# A nanobody against a Sphingomonas gamma-glutamylcyclotransferase family protein

The site on this Sphingomonas gamma-glutamylcyclotransferase family protein posed a problem of mixed chemistry. Its helices, strands and loops placed acidic and basic side chains among tyrosines, aliphatic residues and exposed backbone. A binder had to cover the nonpolar surface while compensating polar groups for the water it displaced.

Target sequence: MAAKSSRSNGSDLTDPPLRLFAYGTLRDPLVQQRLFGRDLAGKPDALTGYVLASILIGGAIYPILHPGGSGDRVAGTALAVTGNDLAAADAYEGDDYARIAVTLESGRGAFVYVAAGGRE

Starting nanobody (VHH): QVQLQESGGGLEQAGDSLRLSCAASGLTFSGYPVGWFRQAPGKEREFVAYISPSGSYTYYTNSVKGRFTISRDNAKNTVYLQMNSLKPEDTAVYYCARQATTDYYPRYIEFDYWGQGTQVTVSS

Computed backbone of the complex, before any changes:
Amino acid sequence: MAAKSSRSNGSDLTDPPLRLFAYGTLRDPLVQQRLFGRDLAGKPDALTGYVLASILIGGAIYPILHPGGSGDRVAGTALAVTGNDLAAADAYEGDDYARIAVTLESGRGAFVYVAAGGRE
Amino acid sequence: QVQLQESGGGLEQAGDSLRLSCAASGLTFSGYPVGWFRQAPGKEREFVAYISPSGSYTYYTNSVKGRFTISRDNAKNTVYLQMNSLKPEDTAVYYCARQATTDYYPRYIEFDYWGQGTQVTVSS
């Protein structure tokens, strides 16, 4: 616990951190600054088994993931996040998205926002 | 007065290129997402392209991906749409639009500043 805070800058965040796989606007540094108060550390990664689709929200089209086949792959960024960051991201993404846990192509565990549809 | 003004539309042949501009006055593009939309006769307005507030991320409707490029020059308060390999189905009035807010609820956020549109006509 205390050993994780010996340095307060950048790459000295907790390990294993909570991770959020972002494929949309959460990757934008200005969005991150507004939601989280800082730029988030991130690494390129990908999610297999999902297809990138579109959703209409408020007159604009945004990316959204739906389950796909084993050959489908979505590129994105694995962001280092806190629990507070996830709460802010939940509010930002709203009811059209649901957060789930996944394993990324790199083997990293992460959360990702996918289509909330397909529920009964 | 707050205005978005598109320009650069015209009559082109299939395969040609065209660059649209959208200049803002009375409001800033800097720090805000901007989109291009189009409306063909008798059809609903459709999304074409989106650029994130910093310009780092762009999204395109499938029919234009690889042919169109959205970009921004925040110092000139201007957003562009470079349209390459034009096709007759690209014929439409093109609109730029800026999102009004940057709050936490994108499904409640609409593009509420719209330009007047510029006509693009592509003949075969």

Every structure and every effect on binding described here came from prediction, and none was measured. Residues are numbered sequentially along each chain, without an antibody numbering scheme. Each variant was built on the incumbent, the best design up to that point, and compared with it.

## CDR3 and its partners on the target

The first variant combined Y104N and R107A in CDR3. Y104 had shared a backbone hydrogen bond with target Y92, while R107 had lain against target I57, G94 and D95 and formed a salt bridge with D95. What the pair did to predicted binding was weaken it severely. No reliable complex emerged, and the starting design stayed. Losing the charge and reach of arginine was a plausible cause, though the mutations could not be separated.

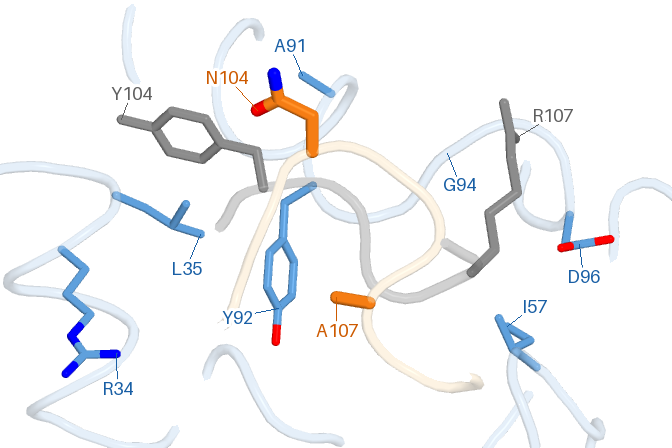
Y104N and R107A laid onto the incumbent's pose near target Y92, I57 and G94, with old side chains gray, new ones orange and target residues blue. In every panel, a dashed line is a polar contact in that particular model; some don't hold up in repeat predictions, and the text doesn't count them.

Y57N, Q99L and D103I came next. Binder Y57, in CDR2, had rested on target R27 and D28. In CDR3, Q99 had hydrogen-bonded to target Y62, and D103 had no stable partner. Once these mutations were in place, the nanobody was predicted to bind far more loosely, and they were dropped. The complex could not be placed with confidence. Leucine could not reproduce the glutamine's hydrogen bond, but any of the three changes might have been responsible.

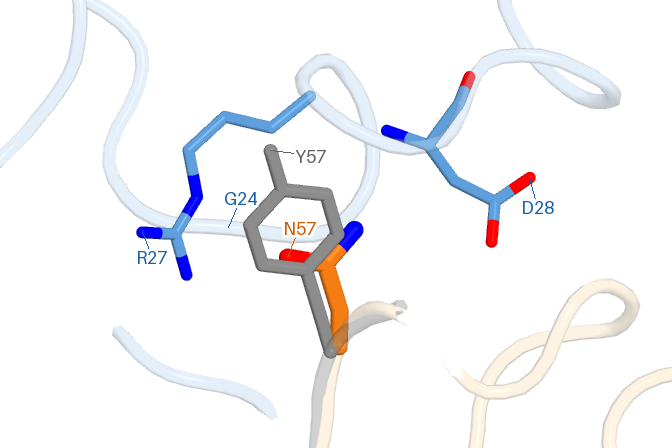
Y57N laid onto the incumbent's pose beside target G24, R27 and D28.

D112A removed a CDR3 carboxylate that had made no lasting contact with the target. With it introduced, predicted affinity rose, and this variant became the incumbent. A112 also stayed clear of the target, but contacts shifted elsewhere. Binder Y59 gained target Y62, Q99 lost its hydrogen bond to that tyrosine, and R107 now formed its salt bridge with target E93. The benefit was presumably indirect, through a resettling of CDR3 or less negative charge near an acidic surface.

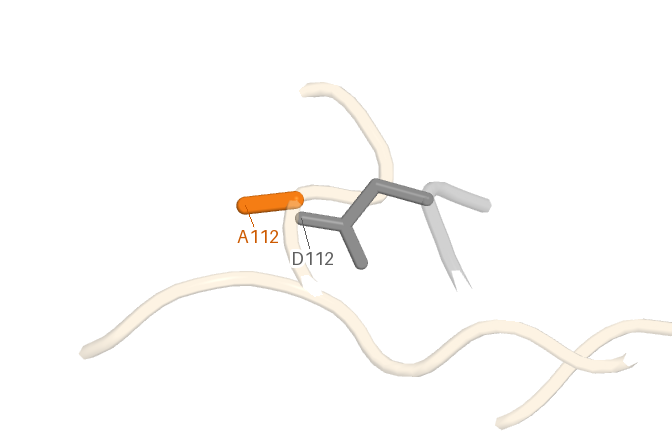
D112A, with no target residue close enough to be drawn.

R107A was then made alone. In the new incumbent, the arginine lay against target I57, Y62, Y92, E93 and Y97, with a hydrogen bond to T25 as well as the E93 salt bridge. In the presence of alanine, modelled binding appeared diminished, and the mutation was not kept. A107 only grazed target Y92, E93 and G94, and the return of the bond between binder Q99 and target Y62 did not compensate. A methyl group could neither span this pocket nor pair with its acid.

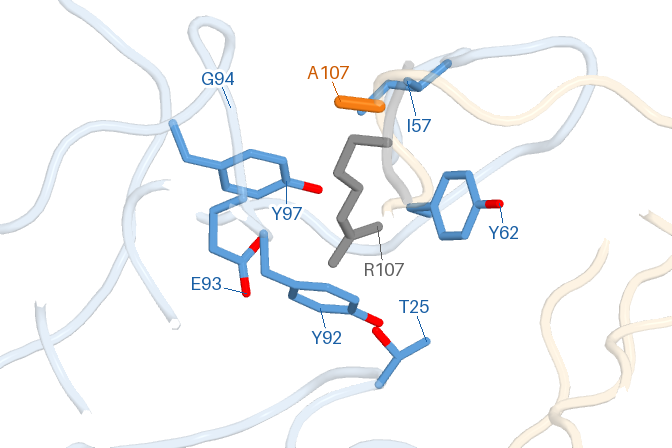
R107A among target T25, I57, Y62, Y92, E93 and Y97.

Another CDR3 variant joined R107L, Y108R and F111Q. Beside the arginine's pocket, Y108 had touched target G94 and hydrogen-bonded to the backbone of D95, while F111 had covered target A60. When it came to this trio, predicted binding got worse, and the incumbent stood. L107 brushed target I57, G58 and Y62, R108 brushed G58, and Q111 had no persistent contact, although binder D103 gained a salt bridge to target R34. Moving the positive charge along by one position apparently did not replace what was lost.

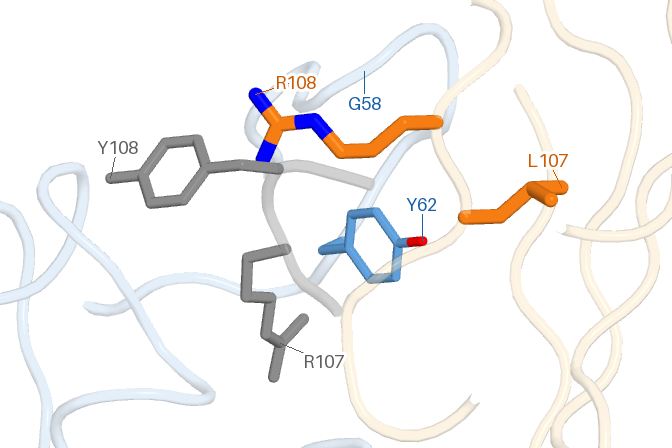
R107L and Y108R near target G58 and Y62, with the old binder laid onto the new pose.

## CDR2 and CDR3 around target T25 and Y62

Y59F took the hydroxyl from a CDR2 tyrosine that had lain across target T25, I61, Y62 and P63. Under this variant, the interaction was predicted to be disfavoured, so tyrosine stayed. F59 kept I61, Y62 and P63 but lost T25. Binder Y57 traded target D28 for G24 and P63, and R107 lost its packing against target E93. The hydroxyl had bonded to the T25 backbone in the starting model, so it may have helped position the ring.

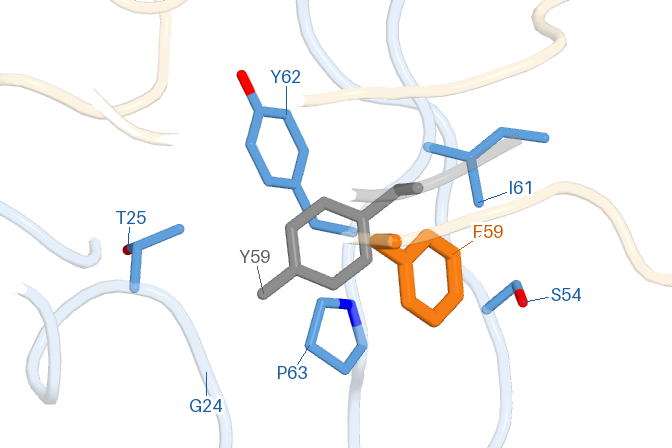
Y59F beside target T25, I61, Y62 and P63.

Y50A, S52N and R107W altered both loops. In CDR2, Y50 had contacted target T25, A60 and Y62, and S52 had hydrogen-bonded to target D28, while R107 had filled its pocket by target E93. What these mutations did to computed binding was weaken it sharply, and none was retained. No credible pose remained. Removing a ring, lengthening a hydrogen-bond donor and replacing a charge with bulk could each have contributed.

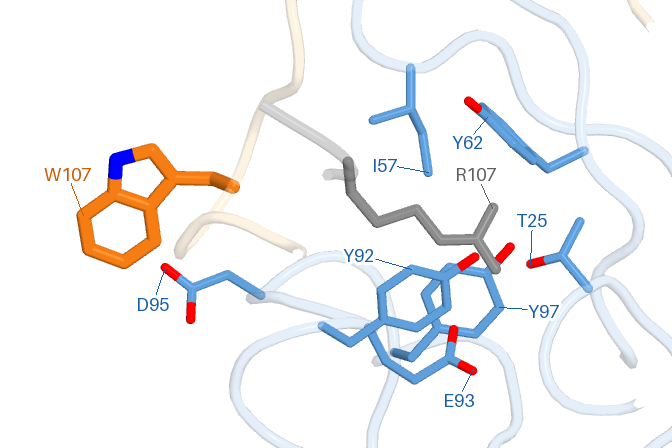
R107W laid onto the incumbent's pose among target I57, Y62, Y92, E93 and Y97.

Y104N and R107A were paired again, now on the D112A background, where Y104 only skimmed target Y92 and R107 held the salt bridge to target E93. Once both were installed, the nanobody was expected to bind much more loosely, and the pair was set aside. The prediction gave no dependable complex. Because R107A alone had cost less, Y104N evidently added to the damage, perhaps by unsettling the loop, since the tyrosine's slight contact explained little.

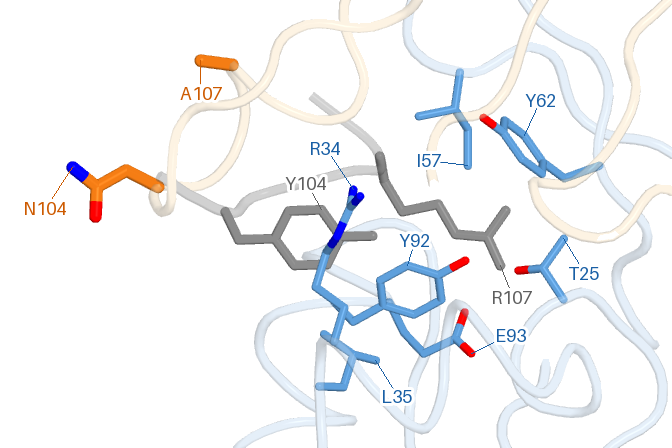
Y104N and R107A laid onto the incumbent's pose near target R34, Y62, Y92 and E93.

R107F put an aromatic ring where arginine had met the target's tyrosines and E93. With it introduced, predicted affinity fell, and arginine was retained. F107 made only a glancing contact with target Y92, while binder Q99 recovered its bond to target Y62. Taken with R107A, this suggested that the pocket needed a long, charged hydrogen-bond donor, and that nonpolar bulk was no substitute.

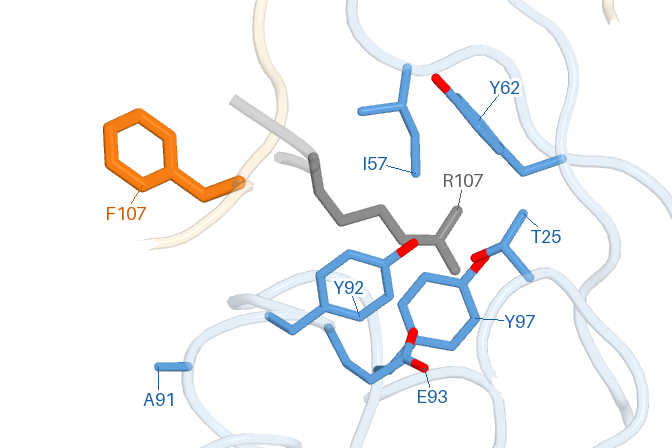
R107F among target I57, Y62, Y92, E93 and Y97.

Y59F was next combined with F111M, changing the ring over target T25 and I61 to P63 together with the ring over target A60. In their presence, modelled binding appeared greatly diminished, and the incumbent remained. The binder had no well-defined placement. The loss exceeded that of Y59F alone, suggesting that flexible methionine was a poor stand-in for phenylalanine, at least in this combination.

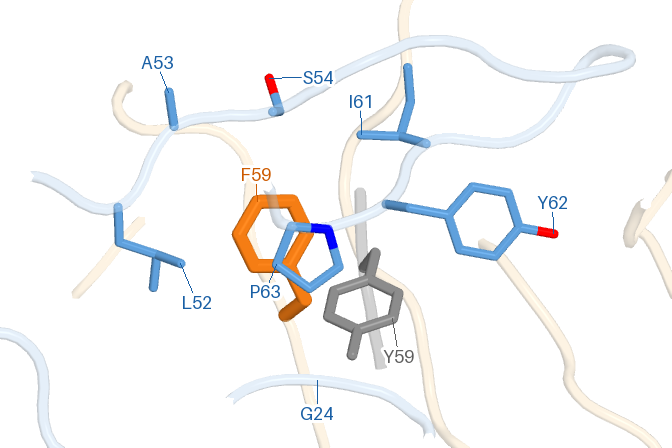
Y59F near target G24, I61, Y62 and P63.

Y59M, T102I and R107S changed the same CDR2 tyrosine, a CDR3 threonine by then without a regular partner, and the arginine paired with target E93. For this combination, predicted binding got far worse, and it was discarded. No trustworthy pose was found. Positions 59 and 107 had each proved sensitive alone, so the result said little about T102I.

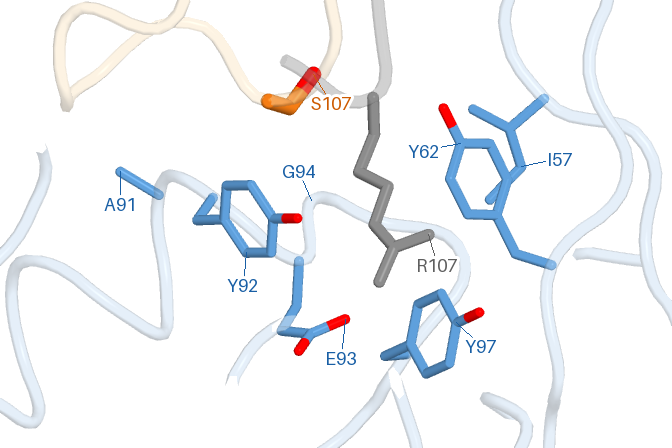
R107S laid onto the incumbent's pose near target I57, Y62, Y92, E93 and Y97.

## The CDR2 turn and the rim of the interface

P53V replaced the CDR2 proline that had sat against target L30 and V31. Under this mutation, the interaction was predicted to be strongly disfavoured, and proline stayed. The complex could no longer be modelled convincingly. Valine is also small and nonpolar, so the likely loss was the ring's shape and its restraint on a turn that presented binder S52 and S54 to target D28.

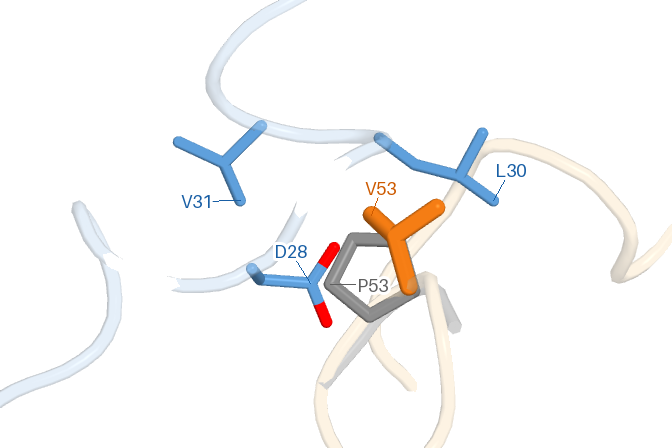
P53V laid onto the incumbent's pose beside target D28, L30 and V31.

In S52F, S56R and Y108R, the first serine had hydrogen-bonded to target D28, the second had lightly touched D28 and P29, and the CDR3 tyrosine had engaged target G94 and D95. What the set did to expected binding was weaken it greatly, and it was not carried forward. The pose became uncertain. Phenylalanine could not donate a side-chain hydrogen bond to the carboxylate and may have crowded the turn, though its share was not isolated.

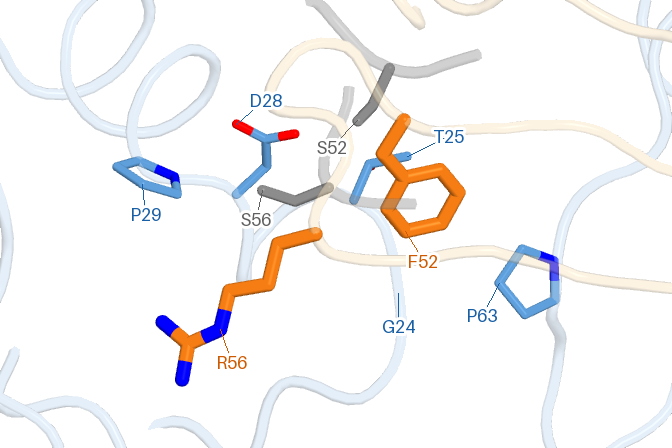
S52F and S56R near target T25, D28 and P29.

Y32W in CDR1 came with T102D and E110P in CDR3. Y32 had leaned on target R34, T102 had been unengaged, and E110 had just reached target G58. Once these mutations were made, the nanobody was predicted to bind more tightly, and all three entered the incumbent. W32 still lay against R34, D102 had no consistent partner, and P110 still just reached G58. The contacts therefore did not explain the gain. A broader ring against arginine or a stiffer CDR3 was possible, but neither was tested alone.

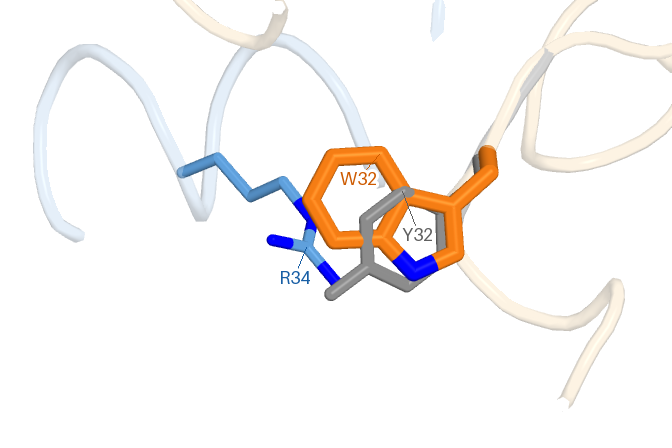
Y32W beside target R34.

S30N and Y57Q changed a CDR1 serine with no settled contact and the CDR2 tyrosine over target R27 and D28. With both introduced, predicted affinity rose substantially, and this variant became the incumbent. N30 grazed target L30, Q57 lay against target G24 and R27, and binder S56 gained a hydrogen bond to target D28. The slimmer glutamine may have let the turn close around the aspartate, although the gain could only be credited to the pair.

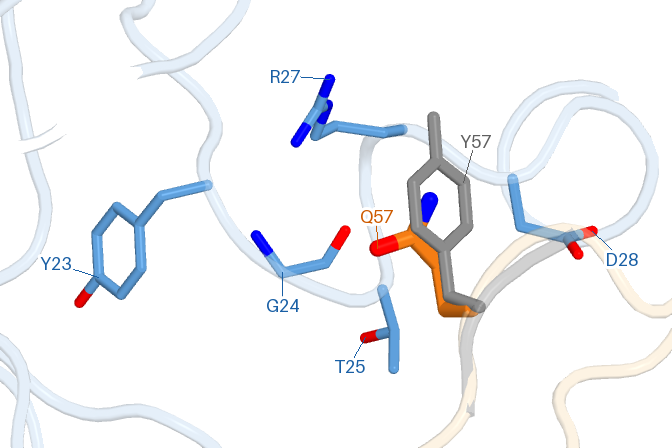
Y57Q near target G24, T25, R27 and D28.

S54I altered a CDR2 serine that had bonded to target D28 through both backbone and side chain while touching P29 and L30. In the presence of isoleucine, modelled binding appeared much diminished, and serine was kept. I54 preserved the backbone bond and contacted D28 and P29, but the side-chain bond and the L30 contact were gone. Setting a nonpolar group against the carboxylate in place of a hydroxyl probably accounted for the cost.

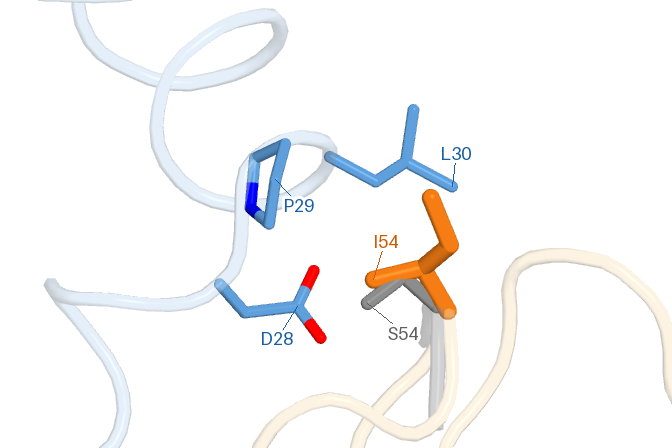
S54I beside target D28, P29 and L30.

G31S and P53S placed serines at a CDR1 glycine that had skimmed target L30 and R34 and at the proline against target L30 and V31. With this pair, predicted binding got far worse, and the incumbent held. No confident arrangement emerged. As with valine, loss of the proline ring was a likely cause, though a side chain at position 31 might have added strain.

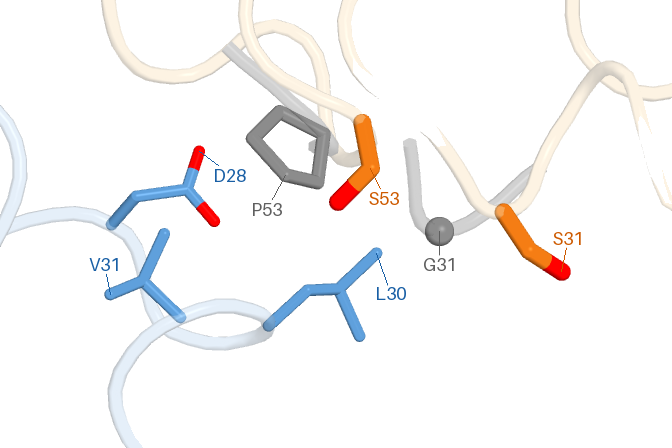
G31S and P53S laid onto the incumbent's pose near target D28, L30 and V31.

## What the target asked of a binder

The best design carried S30N, Y32W, Y57Q, T102D, E110P and D112A. It was predicted to bind far better than the starting nanobody, with a confidently modelled interface.

Final sequence: QVQLQESGGGLEQAGDSLRLSCAASGLTFNGWPVGWFRQAPGKEREFVAYISPSGSQTYYTNSVKGRFTISRDNAKNTVYLQMNSLKPEDTAVYYCARQATDDYYPRYIPFAYWGQGTQVTVSS

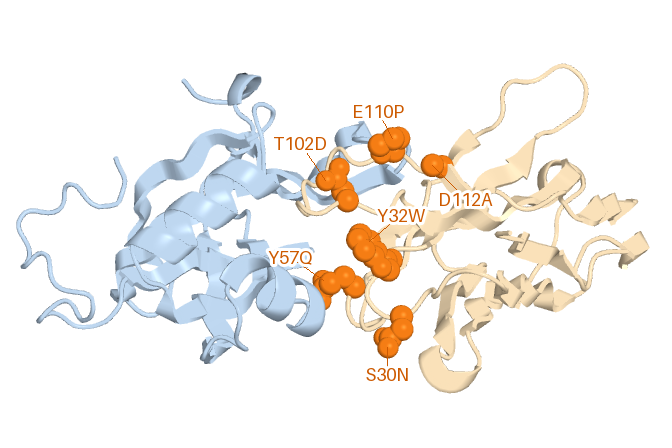
The whole final complex, with the target pale blue, the binder pale orange and side chains that differ from the start shown as orange spheres.

The predictions favoured two polar anchors. At target D28, they preferred small hydroxyl donors, supplied by binder S52, S54 and S56, with P53 against target L30 and V31. At target E93, they preferred arginine at binder position 107, which in the final model also lay against target I57, Y62, Y92 and Y97 and hydrogen-bonded to Y97.

Around these anchors, the favoured design used aromatic side chains. Binder Y59 covered target I61 to P63 and bonded to the T25 backbone, while F47, Y50 and F111 gathered around target A60. Binder Y105 met target L35 and Y92, and Y108 bonded to target D96 and the E93 backbone. Among these rings, only position 59 was tested alone. At the rim, W32 against target R34 and Q57 against target G24 and R27 were favoured as parts of combinations.

The predictions argued against nonpolar or bulky replacements for the serines at target D28, and against losing binder P53, R107 or the Y59 hydroxyl. The gains came from variants that left those residues intact and changed the rim or the supporting positions of CDR3.